# Designing a minibinder against a Peptidase S74 domain-containing protein

The site on this Paenibacillus Peptidase S74 domain-containing protein posed a mixed chemical problem. Its strands offered hydrophobic side chains and backbone groups, while nearby polar residues would need new hydrogen-bond partners wherever a binder displaced water. All structures and binding effects described here were computed, and none was measured.

Target sequence: MYVMYNEESPKIGDVQVIMSQVRPEQEVPNIIHTDAELSEPLAIPGMVADLKINLEEGTFFYDYHAIDTLESRVSALQQENAELNQTIGNLILESANDKATISSLEDTVGSLLLEVATLKGGE

Starting 66-residue binder: SLNMPAYDLEYLLNNPDATPEDFGPFGKDPEFARLFRRFRAAAGDPAARERLYDRMVDAMIEILQQ

Here is the predicted structure of the unmutated complex.
Amino acid sequence: MYVMYNEESPKIGDVQVIMSQVRPEQEVPNIIHTDAELSEPLAIPGMVADLKINLEEGTFFYDYHAIDTLESRVSALQQENAELNQTIGNLILESANDKATISSLEDTVGSLLLEVATLKGGE
Amino acid sequence: SLNMPAYDLEYLLNNPDATPEDFGPFGKDPEFARLFRRFRAAAGDPAARERLYDRMVDAMIEILQQ
């Protein structure tokens, strides 16, 4: 069989298409001929099997990873959104407290300036 | 029999329920999708199907080399 792949590393191909035959001019580097047996992946709950080929041996293997569904992506983004909103809320509270402190300091400076002016005028 | 139809080009081409989407990124290519439709329409014409098969393989090679 002929295996069309994307090179993932010098030794690993990410299998894209399997064909029974190709013409000689179609034997480009991204297509490898192999007689290796292709078996079904293990059925592992919650996992997706990606078909790979060992480019040195010409043998197939599977790379298993957790299902990356739209629903799992939405859940993760919703959690991140909630955490960001909490951070923003905390920052807003800190800003309000800082503004109150600045206002108090401004009042104090204003009172001191008035006091200085009073002392100079009574001299 | 093999239980890996998602990778088998000949299986997909001869599956009456197949759509361009079954070919992943290749099915998104307008030229490949056009050749696929012509291949399906050439039922009963083995010589035309053989030529279209070759052109589809060429298109896939070109897509991979981009």
């Amino acid at each position: 069989m002929y295996v069309m792949y994307n090179e993932e590393s010098p030794k690993i191909g990410d299998v894209q298409v399997i064909m029974s035959q190709v013409r000689p001019e179609q034997e480009v580097p991204n297509i490898i001929h192999t007689d290796a047996e292709l078996s079904e992946p293990l059925a592992i709950p919650g996992m997706v099997a990606d078909l790979k080929i060992n480019l040195e041996e010409g043998t197939f293997f599977y790379d298993y990873h957790a299902i990356d569904t739209l629903e799992s992506r939405v859940s993760a983004l919703q959690q991140e959104n909630a955490e960001l909103n909490q951070t923003i809320g905390n920052l807003i509270l800190e800003s309000a407290n800082d503004k109150a402190t600045i206002s108090s300091l401004e009042d104090t400076v204003g009172s001191l300036l008035l006091e200085v002016a009073t002392l100079k005028g009574g001299e | 029999s093999l239980n890996m139809p998602a990778y088998d080009l000949e299986y997909l081409l001869n599956n009456p329920d197949a759509t361009p989407e079954d070919f992943g990124p290749f099915g998104k290519d307008p030229e490949f999708a056009r050749l696929f439709r012509r291949f399906r329409a050439a039922a009963g014409d083995p010589a035309a199907r053989e030529r279209l098969y070759d052109r589809m393989v060429d298109a896939m090679i070109e897509i991979l080399q981009q």

Each design was made from the working design, meaning the best one so far.

## D to F at position 8, V to Q at position 57

Binder loop residue D8 grazed target I18, while V57 in helix 3 rested against target M19 and Q26. Predicted binding strength was far lower than for the working design. No reliable pose emerged. Burying a polar glutamine may have been costly, but neither substitution was isolated.

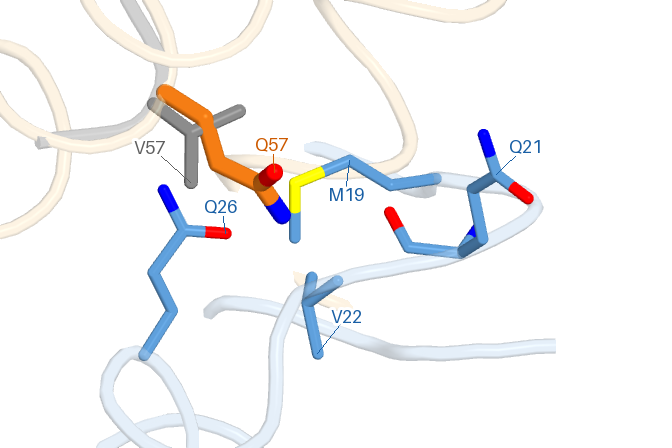
V to Q at position 57, overlaid on the earlier pose near target M19 and Q26, with the old side chain gray, the new one orange and target residues blue. Each close-up shows one of several predicted models, with close polar atoms joined by dashes; the description keeps to bonds found in a majority of the models.

## E to Y at position 10, L to R at position 64

Binder E10 in helix 1 hydrogen-bonded to target S20, and L64 in helix 3 touched target M4. For this pair, modelled binding was lower. Y10 had no stable partner, R64 added a hydrogen bond to target N30, and the pose shifted, breaking the backbone bond between binder Y7 and target I18. These losses probably outweighed the gains.

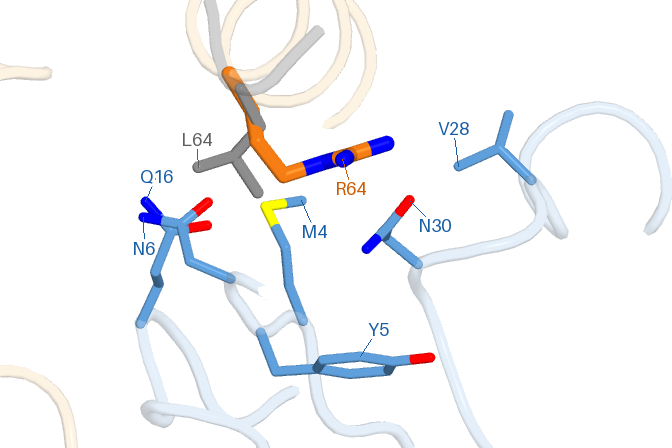
L to R at position 64, near target M4 and N30.

## D to Q at position 54, V to L at position 57

In helix 3, binder D54 formed a salt bridge with target R23, and V57 contacted target M19 and Q26. The new sequence was predicted to bind more loosely. Q54 hydrogen-bonded to target R23 and Q26 but lacked the charge, while L57 lost target M19. Either loss could have been responsible.

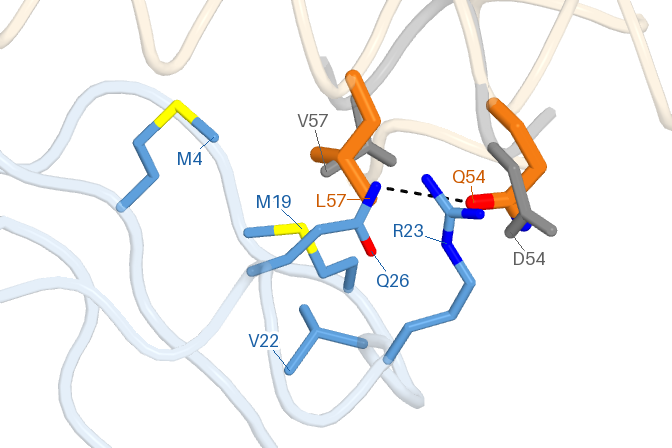
D to Q at position 54 and V to L at position 57, near target M19, R23 and Q26.

## E to Y at position 10

Binder E10, the partner of target S20, was now replaced alone. Binding was expected to decrease relative to the working design. Tyrosine again found no lasting contact, the pose moved, and binder Y7 lost its bond to target I18. The carboxylate apparently helped hold this segment in register.

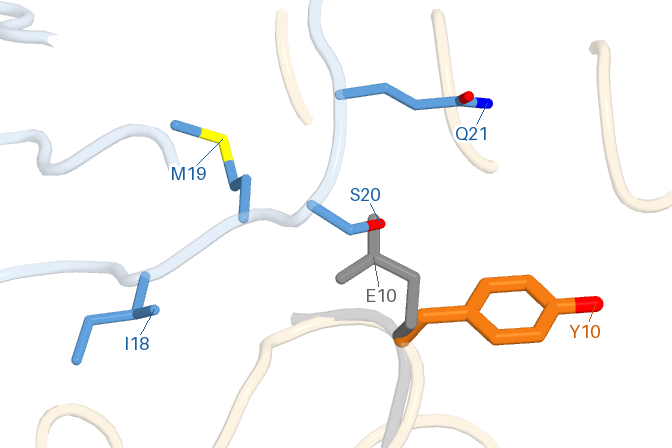
E to Y at position 10, near target M19, S20 and Q21.

## L to V at position 2

Binder loop residue L2 only brushed target L38. The substitution was expected to leave binding as it was. Valine stayed equally peripheral, which probably explained the tolerance, and was not kept.

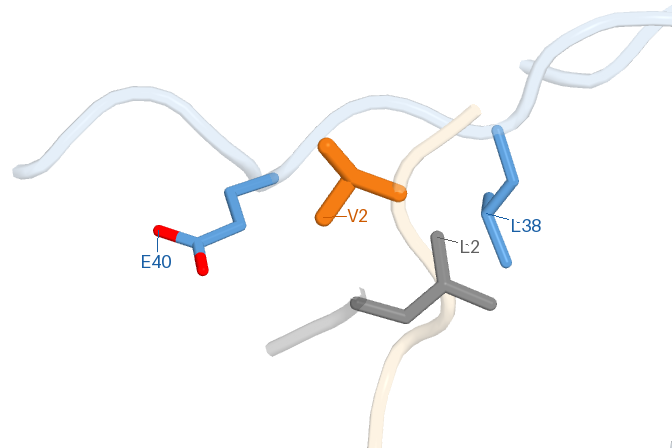
L to V at position 2, near target L38 and E40.

## E to D at position 10, E to Q at position 50

Binder E10 bonded to target S20, whereas E50 in helix 3 had no consistent partner. Together, the substitutions increased predicted affinity, and both entered the working design. D10 kept the hydrogen bonds and nestled against target S20, while Q50 bonded to target Q21. Binder Y7 traded its packing for a backbone bond to target Q16. The shorter acid, the new amide or both may have helped.

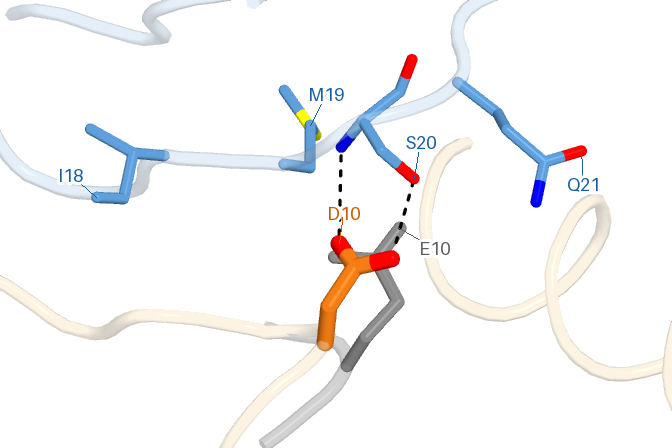
E to D at position 10, near target S20 and Q21.

## P to S at position 5

Binder loop residue P5 lay against target Y62. Computed binding strength was higher than for the working design, so serine was carried forward. S5 hydrogen-bonded to the backbone of target A49 and L51 and touched target D50. Unlike proline, serine offers a backbone NH and a hydroxyl, which likely suited this strand.

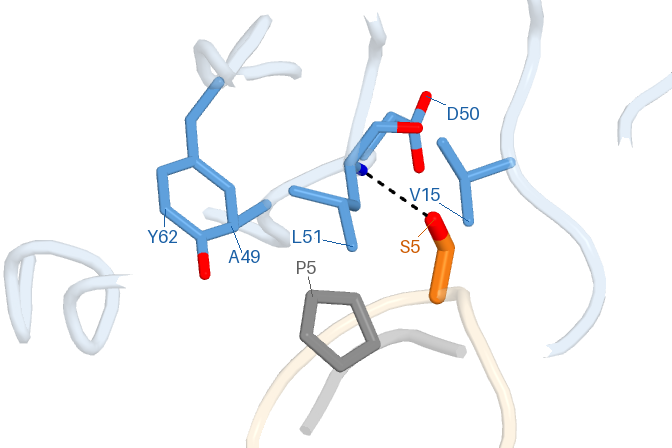
P to S at position 5, near target A49, D50, L51 and Y62.

## Y to E at position 11, R to E at position 38

Neither binder Y11 in helix 1 nor R38 in helix 2 consistently reached the target. For this pair, predicted binding was steady. Both glutamates also stayed off the interface, presumably why their charge mattered little, and neither was adopted.

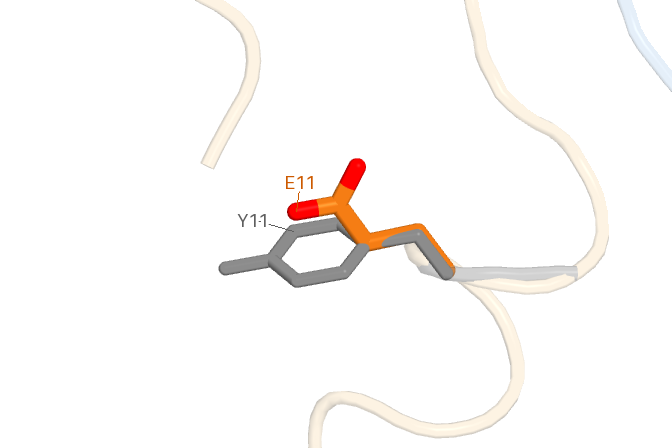
Y to E at position 11, with no target residue close enough to draw.

## D to L at position 10, V to S at position 57

Binder D10 bonded to target S20, and V57 sat against target M19 and Q26. In the model, this sequence bound far more loosely. It had no dependable pose. Leucine cannot replace a carboxylate's hydrogen bonds and serine offers little nonpolar surface, so both contacts may have suffered.

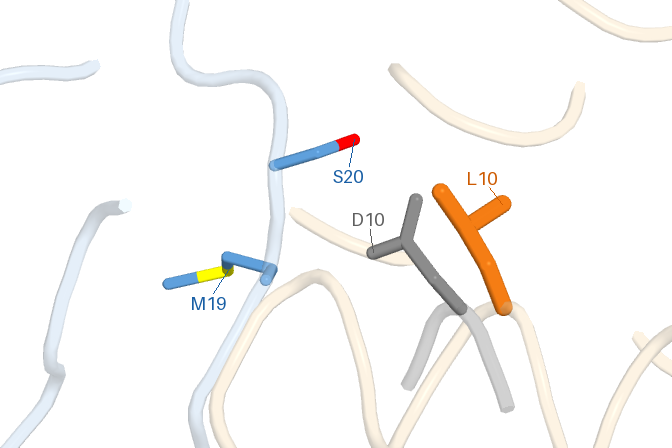
D to L at position 10, overlaid on the earlier pose near target M19 and S20.

## Y to R at position 7, D to N at position 8

Binder Y7 paired its backbone with target Q16 and I18, and D8 now leaned on I18. With both replaced, binding was expected to decrease. R7 lost the Q16 bond, N8 hardly reached I18, and binder S5 lost its bond to target A49. These side chains may have helped shape the loop for backbone pairing.

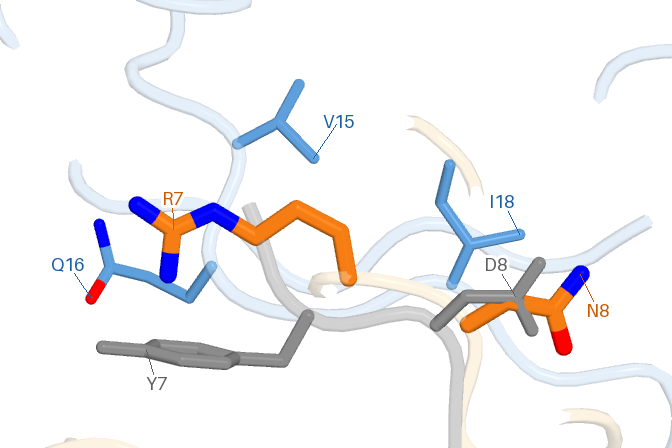
Y to R at position 7 and D to N at position 8, near target V15, Q16 and I18.

## L to V at position 64

Binder L64 contacted target M4 and Q16. The substitution was expected to weaken binding. Valine retained target M4 but lost Q16, probably for lack of reach. The bond between binder S5 and target A49 also disappeared.

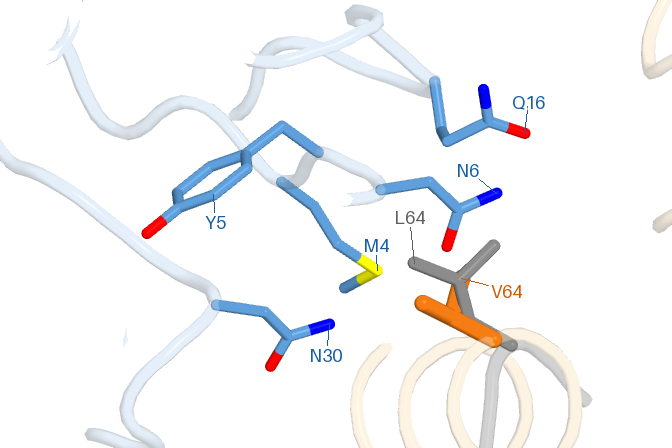
L to V at position 64, near target M4 and Q16.

## F to A at position 26

Binder loop residue F26 covered target V17. The substitution decreased modelled affinity. Alanine made no lasting contact, and binder S5 let go of target A49, D50 and L51. The ring likely supplied hydrophobic contact and may have indirectly steadied the N-terminal loop.

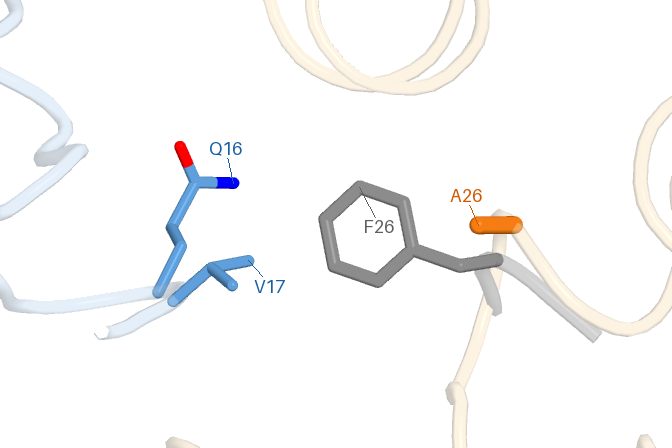
F to A at position 26, near target Q16 and V17.

## Q to E at position 50, L to M at position 64

Binder Q50 bonded to target Q21, and L64 touched target M4 and Q16. Predicted binding strength seemed level with the working design, which was retained. E50 lost the hydrogen bond, while M64 preserved leucine's contacts. The effects may have been small or may have cancelled.

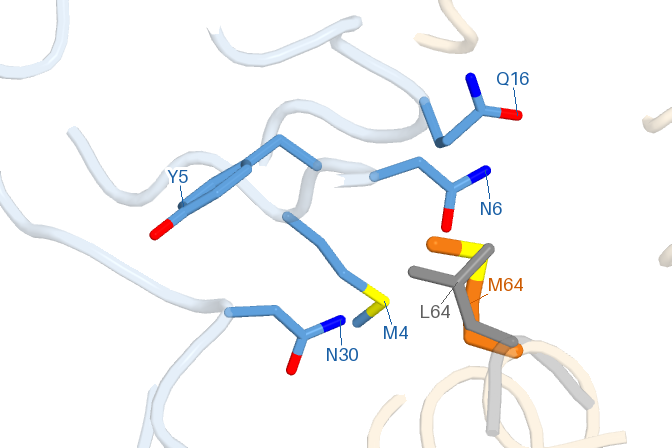
L to M at position 64, near target M4, Q16 and N30.

## M to G at position 4, L to M at position 64

The binder's loop residue M4 rested on target Y62, while L64 met target M4 and Q16. For this pair, computed binding was higher, and both substitutions were kept. G4 only skimmed target P41, A49 and Y62, and M64 had leucine's partners, so the contacts did not explain the gain. Glycine may have relaxed the loop, but it was never tested alone.

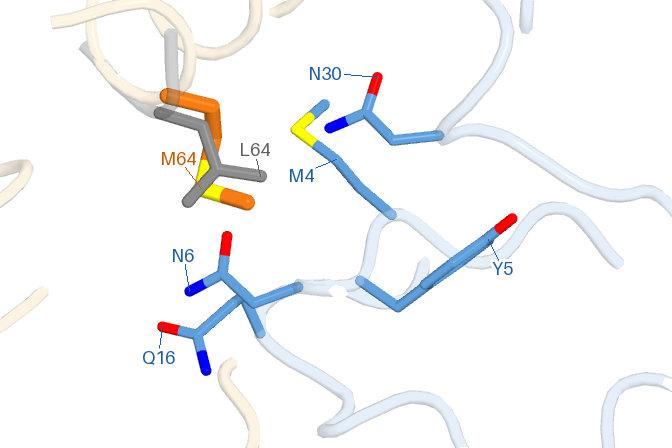
L to M at position 64, beside target M4, Y5 and Q16.

## G to I at position 4, D to Y at position 58

Binder G4 lightly touched target P41, A49 and Y62, and D58 in helix 3 hydrogen-bonded to target Q26. This sequence was predicted to bind more loosely. I4 found no stable partner, and Y58 touched Q26 without bonding to it. The missing bond or a stiffer loop could have accounted for the drop.

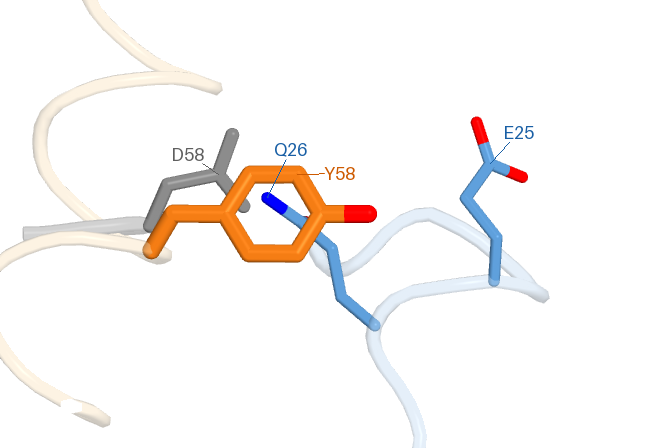
D to Y at position 58, near target E25 and Q26.

## S to P at position 5, D to P at position 10

Binder S5 bonded to target A49 and L51, and D10 to target S20. With both prolines present, binding was expected to fall far below that of the working design. P5 disengaged, while P10 met target M19 and S20 without hydrogen bonds. Binder Y53 also lost its bonds to S20. Proline's rigid, nonpolar ring probably disrupted both attachment points.

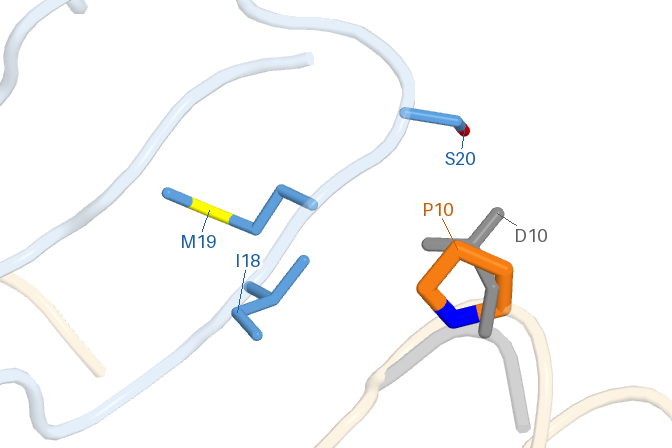
D to P at position 10, near target I18, M19 and S20.

## V to D at position 57, M to E at position 60

In helix 3, binder V57 contacted target M19 and Q26, and M60 lay against target M4 and V17. The substitutions greatly decreased predicted affinity. No trustworthy pose was found, plausibly because burying carboxylates against this largely hydrophobic patch was too costly.

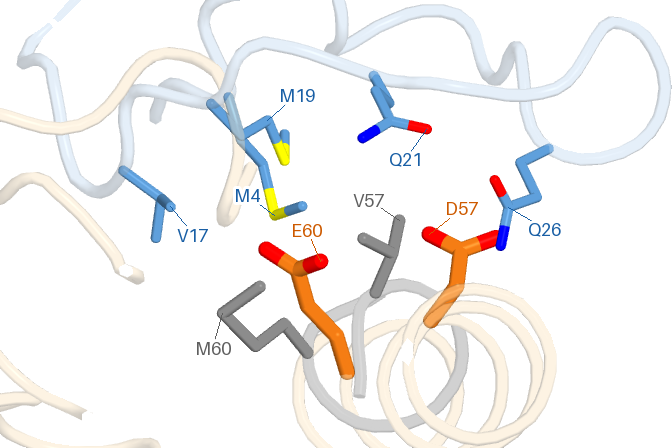
V to D at position 57 and M to E at position 60, overlaid on the earlier pose near target M4, V17, M19 and Q26.

## The final design

The best design carried M to G at position 4, P to S at position 5, E to D at position 10, E to Q at position 50 and L to M at position 64. Its interface was confidently modelled, and its predicted binding was far better than at the start.

Final sequence: SLNGSAYDLDYLLNNPDATPEDFGPFGKDPEFARLFRRFRAAAGDPAARQRLYDRMVDAMIEIMQQ

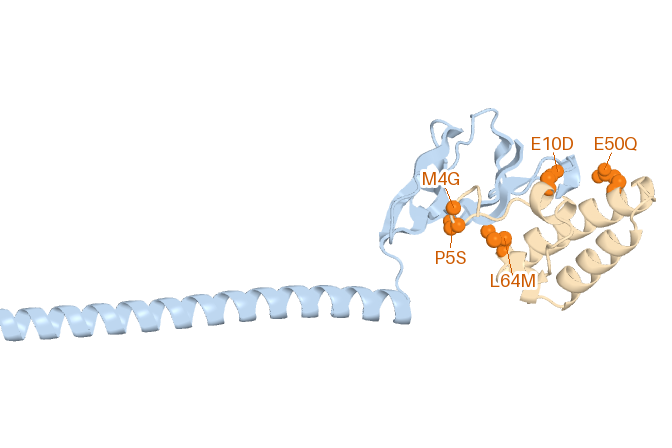
The final complex, with the target pale blue, the binder pale orange and side chains that differ from the start as orange spheres.

## What this target wants from a binder

The predictions favored an N-terminal segment that hydrogen-bonded along the target's strands: serine at binder position 5 against target A49 and L51, and the backbones of positions 7 and 9 against target I18, with position 7 also reaching Q16. Position 10 suited an acid facing target S20. Aspartate there, glycine at 4 and glutamine at 50 each featured in gains only as part of a pair.

On helix 3, the favored designs placed hydrophobic V57, M60 and I61 over target M4, V17, M19, V28 and I31, with leucine or methionine at 64 and support from binder F26. They also kept binder Y53 by target S20 and Q21, and acids at 54 and 58 facing target R23 and Q26.

The predictions argued against proline at 5, tyrosine at 10 and smaller side chains at 26 or 64. Every design with a polar or charged residue at 57 fared far worse, although each also carried another substitution.